A minibinder for a HicB-like antitoxin domain

The starting design is a helical minibinder of 92 residues, modelled with its first and third helices lying against the target, a HicB-like antitoxin of toxin-antitoxin system domain-containing protein from unclassified Candidatus Dependentiae. All structures here are computed, and each mutation's effect is inferred from the predicted complex rather than measured.

Target sequence: MESKKKYKSLNYYLSLPWTYTVEQVSDKDKNKIYVVRVNELPGICTDATSLDEAIKLIKEPMKAAFEFYMENGEDIPQPVKEEDFKGNIAYRTTSRRHYLISKEAKEKEQSLSQVIDNLIDSALVHKHRSS

Starting design: MKLTDTDLVDIRIKARRAMRKVYKEAKKEGLSFDEFKAKLEKLLKELVKFSLEEFKKEHDDGVDDPEIEKQFYRALNSAKFQYLYRYRKALQ

Predicted starting complex, target first:
């Protein structure tokens, strides 16, 4: 049986530049609780009554999640930086869409890429991290 | 309706408490990792079901929103991972 996935060590994945969201919330008894969530790992969070404890505890479910991905042969989500994306996009679309953006480009004396950039900016750039 | 971490904190605390009990019993009985994992997965499903039933009682509008179930599952799944790690480490 051939495996197509190669995994690095557990320590490698722990060392990646994960980002965290920390919130202070109240439980039913109105005690202050710190919640730590790993932004790049869906469903990985923990809570504790102190921030130091919550930060220490988050490593445990992270390690278990990495082990789970490895055992199931799944890709491990990795933190990404905007600079890792070079801007090259392969895009295939309908003749109608191609005609419409080409017509727009001609009317505005812009390249096809400029028209697409404008549409993307209009739709997405005002829209930061929306849920 | 969307759940916040505040809405879910008490449920997560209860889940960790329940999972800790299963952990202690499994260590005493000498269960394998796979046997313990199966017990935690069963417990997780029961806790999600219970949480949904309690949620529906408080929100008597008849909405059956699958996103609420997904939010409960995500919130409780991290506690399961935590105890899986602890059990694997305890078997070393």
């Amino acid at each position: 049986m051939e495996s197509k996935k190669k995994y690095k060590s557990l320590n490698y994945y722990l060392s990646l530049p994960w980002t965290y969201t920390v919130e202070q919330v109240s439980d039913k008894d109105k005690n202050k609780i710190y919640v730590v969530r790993v932004n790049e790992l869906p469903g990985i969070c923990t809570d504790a009554t102190s921030l130091d404890e919550a930060i220490k505890l988050i490593k445990e479910p992270m390690k278990a999640a990495f082990e789970f991905y490895m055992e199931n042969g799944e890709d491990i989500p990795q933190p990404v930086k905007e600079e890792d994306f070079k801007g090259n996009i392969a895009y295939r679309t309908t003749s109608r869409r191609h005609y419409l953006i080409s017509k727009e480009a001609k009317e505005k004396e812009q390249s096809l890429s400029q028209v697409i950039d404008n549409l993307i900016d209009s739709a997405l750039v005002h829209k930061h991290r929306s849920s | 309706m969307k759940l916040t971490d505040t809405d879910l904190v008490d449920i997560r605390i209860k889940a960790r408490r329940a999972m800790r009990k299963v952990y202690k019993e499994a260590k005493k009985e000498g269960l394998s990792f796979d046997e313990f994992k199966a017990k935690l997965e069963k417990l997780l499903k029961e806790l999600v079901k219970f949480s949904l039933e309690e949620f529906k009682k408080e929100h008597d509008d008849g909405v059956d929103d699958p996103e609420i179930e997904k939010q409960f599952y995500r919130a409780l799944n991290s506690a399961k991972f935590q105890y899986l790690y602890r059990y694997r480490k305890a078997l070393q």

Binder helix 1 crosses the target's strands. Its D5 forms a salt bridge with target R37, V9 rests on target V25 and I33, and R12 and R16 pair with target D47. On helix 3, F81 settles among target I44, P61, A64, A65 and F68, while Q82, Y85, R86 and R88 meet the charged side of a target helix. Each variant is built on and compared with the current lead, initially this design.

What does R12E/R74G do? Binder R12 lies against target C45 as well as pairing with D47, while R74 only grazes target G43. The variant is a poorer predicted binder, and it cannot be placed on the target with confidence. Glutamate at 12 would face the acidic target D47, so repulsion is a plausible cause, though glycine at 74 could also loosen helix 3.

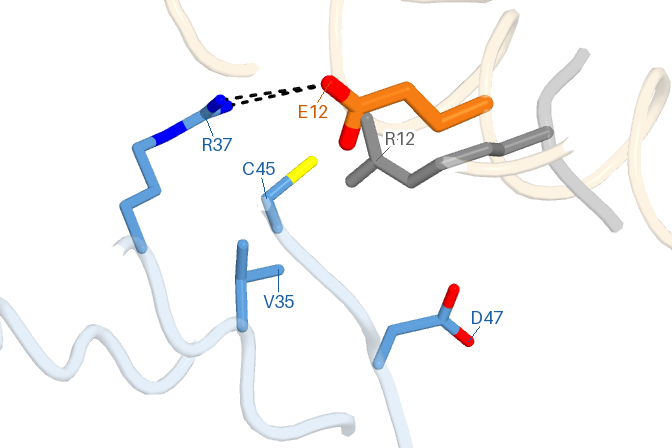
Binder R12E is shown with the old side chain gray, the new one orange, and target V35, R37, C45 and D47 blue. Each close-up shows one of several predicted models, with close polar atoms joined by dashes; the text follows the consensus of the predictions, so the two can differ.

How does V9R/R74Y fare? Binder V9 makes hydrophobic contact with target V25 and I33, and R74 sits at the fringe of target G43. Predicted binding is reduced, and no reliable arrangement of the complex emerges. A long, charged arginine probably fits the small nonpolar patch less well than valine, but the tyrosine may share the blame.

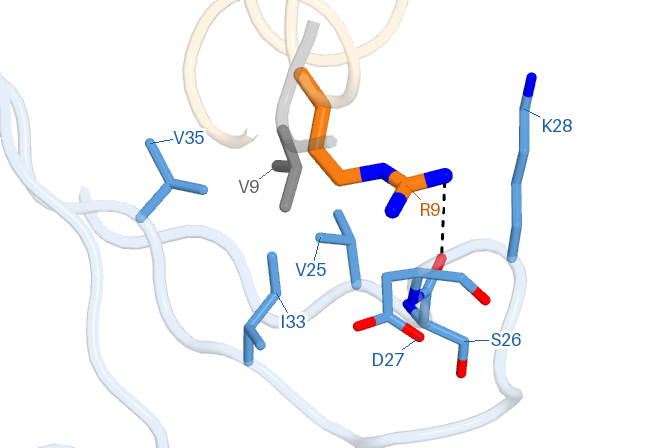
Binder V9R is shown near target V25, D27, K28, I33 and V35.

What follows from D5K/R88Q? Binder D5 pairs with target R37 while lying near the like-charged E23, and binder R88 forms salt bridges with target E67 and E71. The combination is predicted to be neutral and is not kept. K5 now pairs with target E23 and touches V25, whereas Q88 hardly reaches target E67, and binder R12 comes near the positive target R37. Gains and losses may cancel, or these charge pairs may simply matter little.

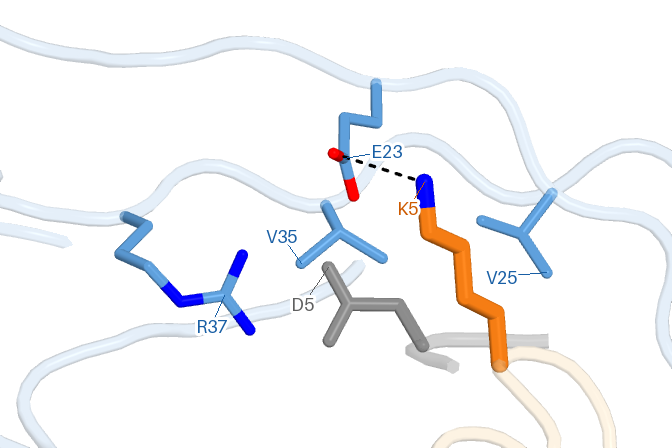
Binder D5K is shown with target E23, V25, V35 and R37.

What about T6V/R12Y? Binder T6 brushes target V25 and S26, while R12 engages target C45 and D47. These mutations are predicted to be deleterious, leaving the binder's placement too uncertain to read new contacts. Tyrosine cannot supply the positive charge that suits target D47, which seems a likelier cause than the modest change at 6.

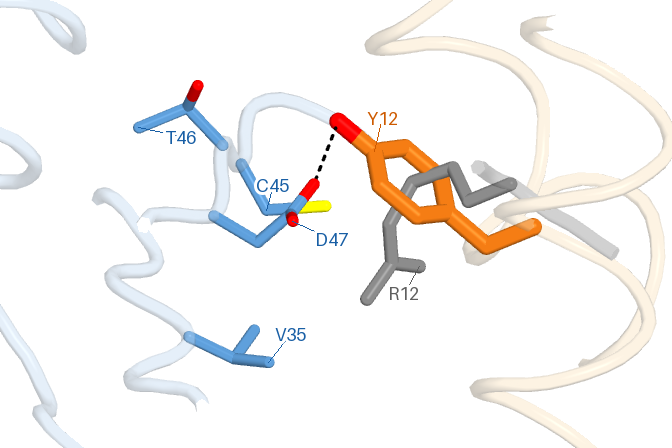
Binder R12Y appears beside target V35, C45, T46 and D47.

How does the design respond to R12K/S78M? Besides the arginine paired with target D47, this replaces binder S78, which sits against target C45 and hydrogen bonds to its backbone. Predicted binding is reduced, with no dependable model of the interface. Lysine keeps the charge but lacks arginine's reach and hydrogen bonding geometry, and methionine may be too large where helix 3 runs close to the target backbone. Either could be responsible.

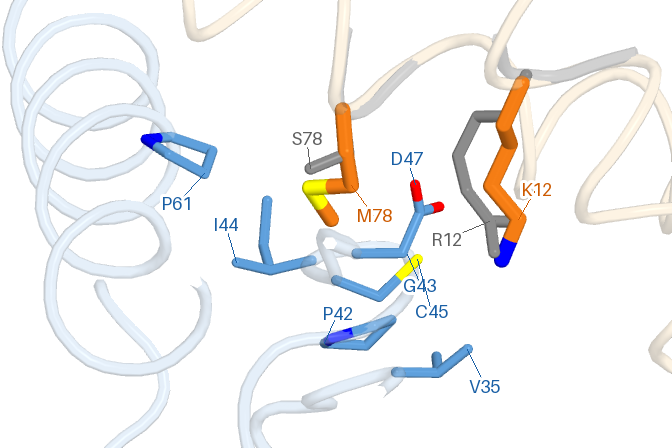
Binder S78M and R12K are laid onto the earlier design's pose, near target G43, I44, C45, D47 and P61.

What is the effect of R17K/S78G? Binder R17 has no lasting contact with the target, and S78 bonds to the backbone of target C45. The pair is predicted to be tolerated, without a gain, so the starting design remains the current lead. G78 makes a backbone hydrogen bond with target G43, perhaps compensating for the lost serine bond. Binder R12 also moves near target R37.

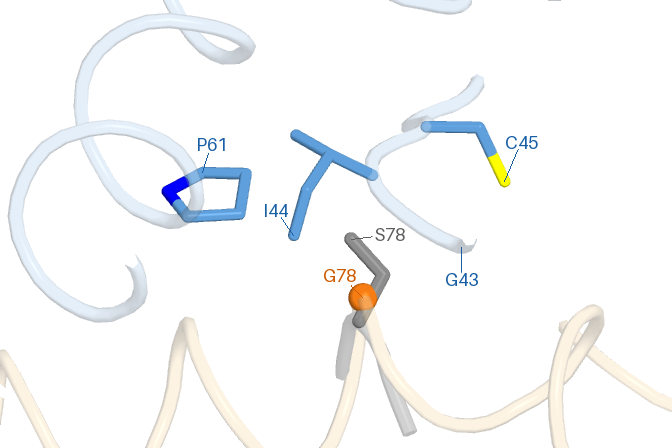
Binder S78G is shown with target G43, I44, C45 and P61.

What happens when D5K/S78G are combined? The outgoing aspartate pairs with target R37, and the serine bonds to target C45. Predicted binding is essentially unchanged, and the variant is set aside. K5 again finds target E23 and V25, while G78 only skims target G43, C45 and P61. Neither original side chain appears indispensable in this setting.

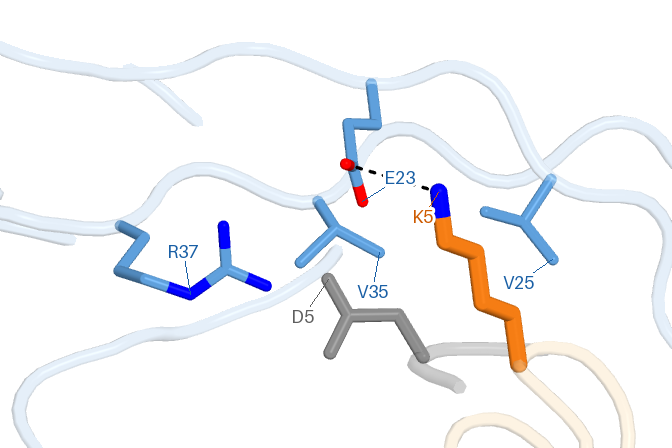
Binder D5K appears among target E23, V25, V35 and R37.

Where does L43K/R74L leave the design? Binder L43, on helix 2, makes no consistent target contact, and R74 just reaches target G43. This variant is a better predicted binder and becomes the current lead. L74 now packs against target G43, K43 stays off the interface, and binder R12 lies near target R37. Glycine leaves the target's loop backbone exposed, and leucine may cover it better than a flexible, charged arginine, although an indirect contribution from L43K cannot be excluded.

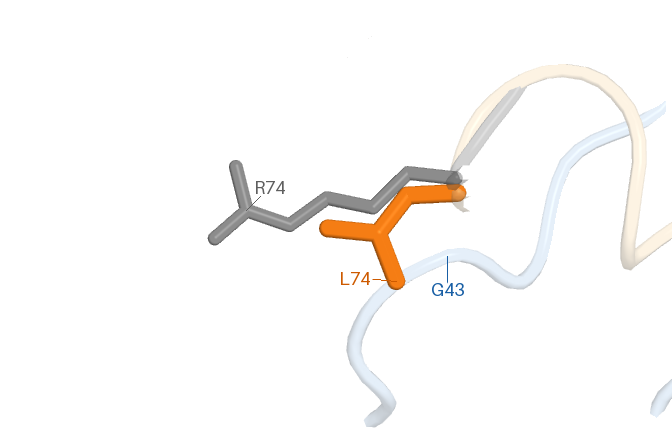
Binder R74L is shown beside target G43.

What does D5E/A38K change? In the current lead, D5 touches target V35 and pairs with R37 near E23, while binder A38 has no regular partner on the target. Predicted binding is improved, and both mutations carry forward. E5 keeps the salt bridge, remains near target E23 and rests on V25, while K38 makes no steady contact. Elsewhere, binder T6 engages target S26 and D27, and binder K37 meets target F68, but V9 loses target V25 and D10 gives up contacts with target D27 and K28. The longer glutamate may let helix 1 settle differently, though these mixed shifts offer no clear explanation.

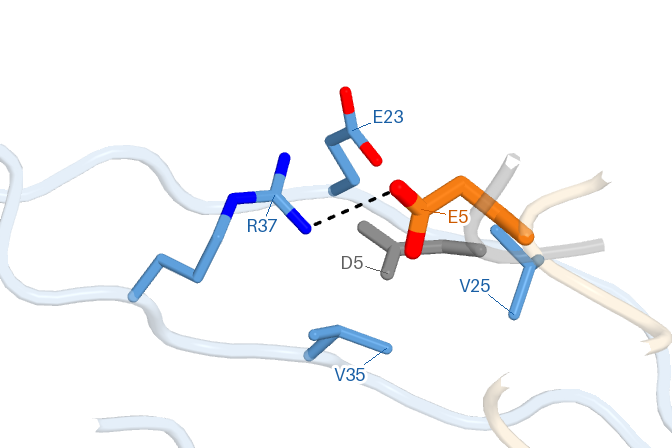
Binder D5E is shown with target E23, V25, V35 and R37.

How does E41F/S78G compare? Binder E41, on helix 2, lightly touches target F68, and S78 still bonds to target C45. The result is a far better predicted binder, which takes over as the current lead. F41 packs against target F68, while binder K37 loses that contact. G78 bonds backbone to backbone with target G43, neighbouring N77 bonds to the backbone of target P42 and rests on G43, and V9 regains target V25.

Because S78G appeared earlier in neutral variants, the aromatic contact is the likelier source of the gain: phenylalanine offers target F68 a nonpolar surface that glutamate cannot. Still, glycine may help helix 3 approach the target loop in this newer background, and the two mutations are not tested apart here.

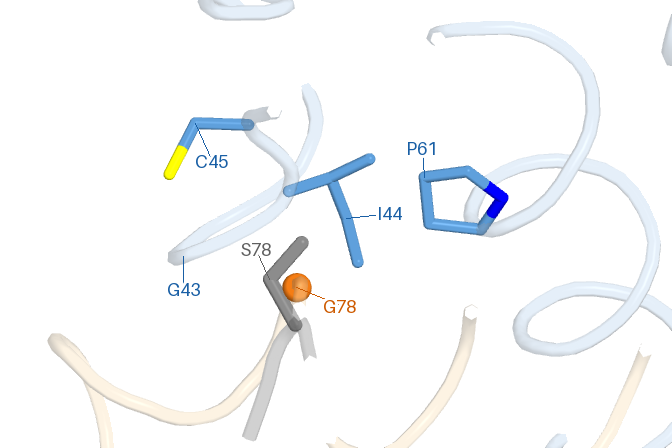
Binder S78G appears next to target G43, I44, C45 and P61.

What comes of F81R/R86W? Binder F81 fills the hydrophobic site formed by target I44, P61, A64, A65 and F68, and R86 forms a salt bridge with target E60. The mutations are predicted to be severely damaging, and the complex can no longer be modelled with confidence. Burying a charge among nonpolar residues is probably costly, and tryptophan cannot preserve the salt bridge. Their separate shares are unknown.

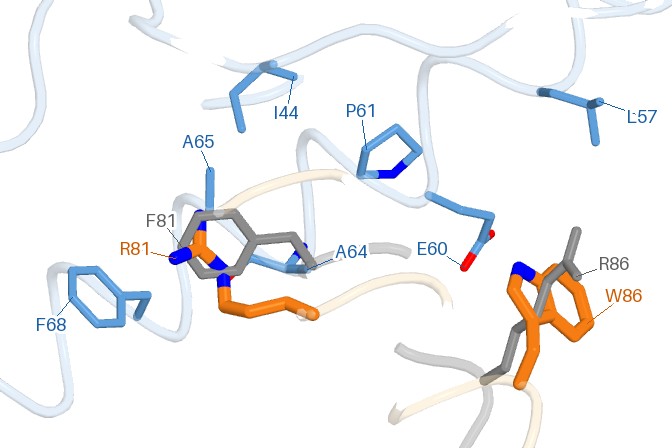
Binder F81R and R86W are shown with target I44, E60, P61, A64, A65 and F68.

And R12N/G78R? Binder R12 holds target C45 and D47 despite the nearby positive R37, and G78 bonds to the backbone of target G43. Predicted binding is greatly reduced, with no trustworthy placement of the binder. Asparagine is short and uncharged, so it probably leaves target D47 less well matched, while arginine at 78 would crowd a spot that has accommodated only serine and glycine.

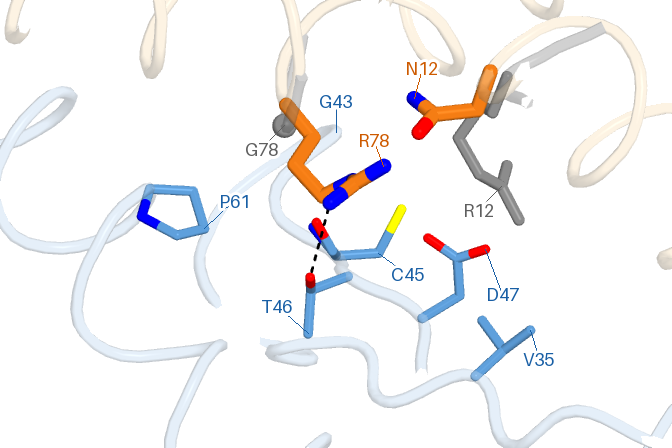
Binder G78R and R12N are shown near target G43, C45, T46, D47 and P61.

What difference does A18K/K37T make? Neither binder A18 nor binder K37 keeps steady contact with the target in the current lead. The pair is predicted to be beneficial, and both mutations are adopted. K18 and T37 also stay off the interface, and the only added contact is between binder E5 and target V35. The contacts do not readily explain the gain, which may reflect overall charge or the binder's own fold.

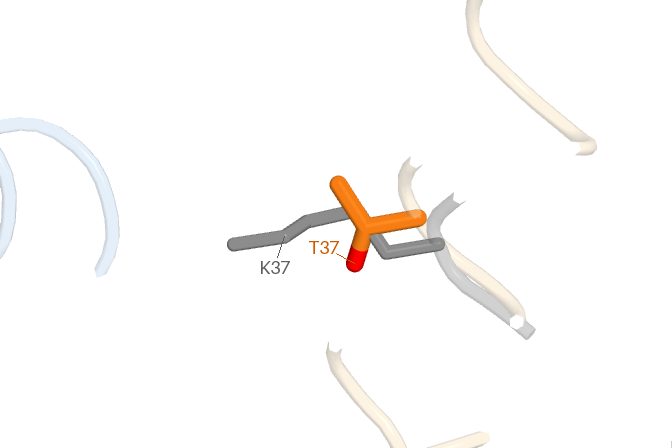
Binder K37T is shown with no target residue close enough to draw.

How does I13K/N77T play out? Binder I13 grazes target D27, while N77 bonds to the backbone of target P42 and lies against G43. Predicted binding is about the same, so the current lead stays. K13 only brushes target D29, and T77 keeps the packing on target G43 without the hydrogen bond. Helix 1 also trades contacts: T6 engages target S26 and D27 and D10 pairs with target K28, while E5 leaves target V35 and V9 leaves target V25. The asparagine's bond seems either dispensable or offset by these shifts.

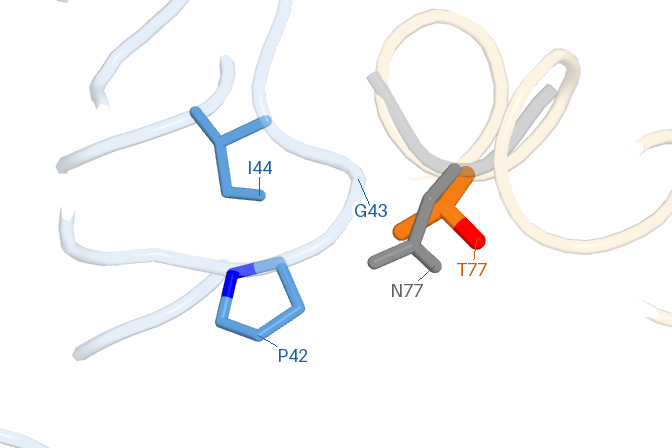
Binder N77T is shown with target P42, G43 and I44.

What does I13K/D34K bring? Binder I13 is at the edge of target D27, and D34, on helix 2, has no persistent target contact. This variant is predicted to be neutral and is not carried forward. K13 forms a salt bridge with target D27, K34 remains uninvolved, and helix 1 makes the same trades as in the preceding variant. A peripheral salt bridge may add little because water already satisfies both charges.

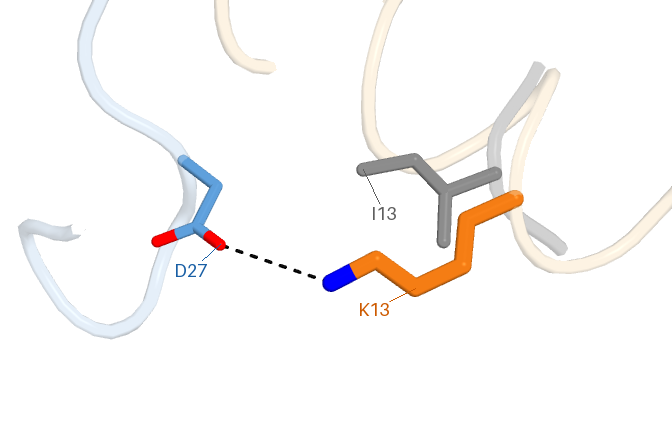
Binder I13K is shown beside target D27.

What happens with I13L/L74S? Binder I13 has its slight contact with target D27, and L74 now covers target P42 and G43. The variant is a poorer predicted binder and is dropped. L13 has no steady partner, and S74 scarcely reaches target G43. Binder T6 and D10 shift as they did in the I13K variants, and E5 loses its packing against target E23 and V35. Since position 13 tolerates lysine, the loss of leucine's nonpolar cover at 74 is the more probable cause.

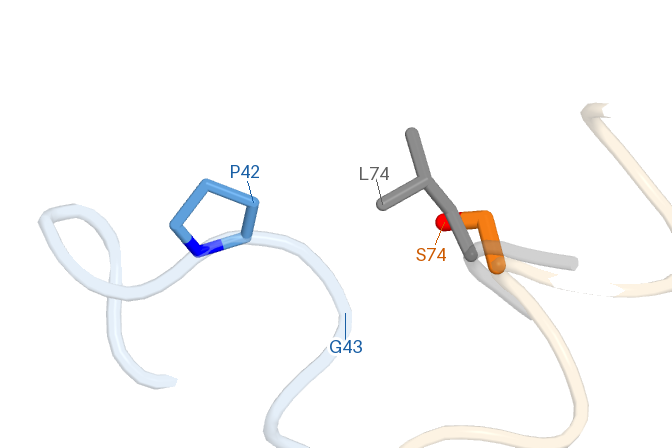
Binder L74S is shown with target P42 and G43.

The best design overall carries D5E/A18K/K37T/A38K/E41F/L43K/R74L/S78G. It is a far better predicted binder than the starting design, and its interface is modelled with confidence.

Final design: MKLTETDLVDIRIKARRKMRKVYKEAKKEGLSFDEFTKKLFKKLKELVKFSLEEFKKEHDDGVDDPEIEKQFYLALNGAKFQYLYRYRKALQ

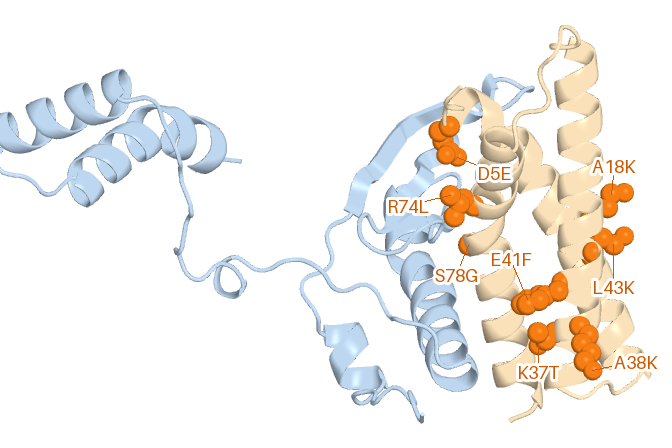
The whole final complex is shown with the target pale blue, the binder pale orange, and side chains that differ from the start as orange spheres.

What, then, does this target want from a binder? The predictions favor a hydrophobic centre, with binder F81 seated among target I44, P61, A64, A65 and F68, and another aromatic ring at binder 41 against target F68. Beside the target's P42 and G43 loop, they favor leucine at binder 74 and a very small residue at 78, with asparagine or threonine tolerated at 77. Along the strands, the favored design has a compact nonpolar residue at binder 9, glutamate at 5 facing target R37, and arginines at 12 and 16 facing target D47. It also retains Q82, Y85 and R86 around target E60, while binder positions 13 and 88 appear more forgiving.

The predictions disfavor replacing binder R12, putting arginine at 9 or 81, adding bulk at 78, and shrinking L74 to serine. Because the mutations come in pairs, each of these preferences is an inference from the pattern of computed results.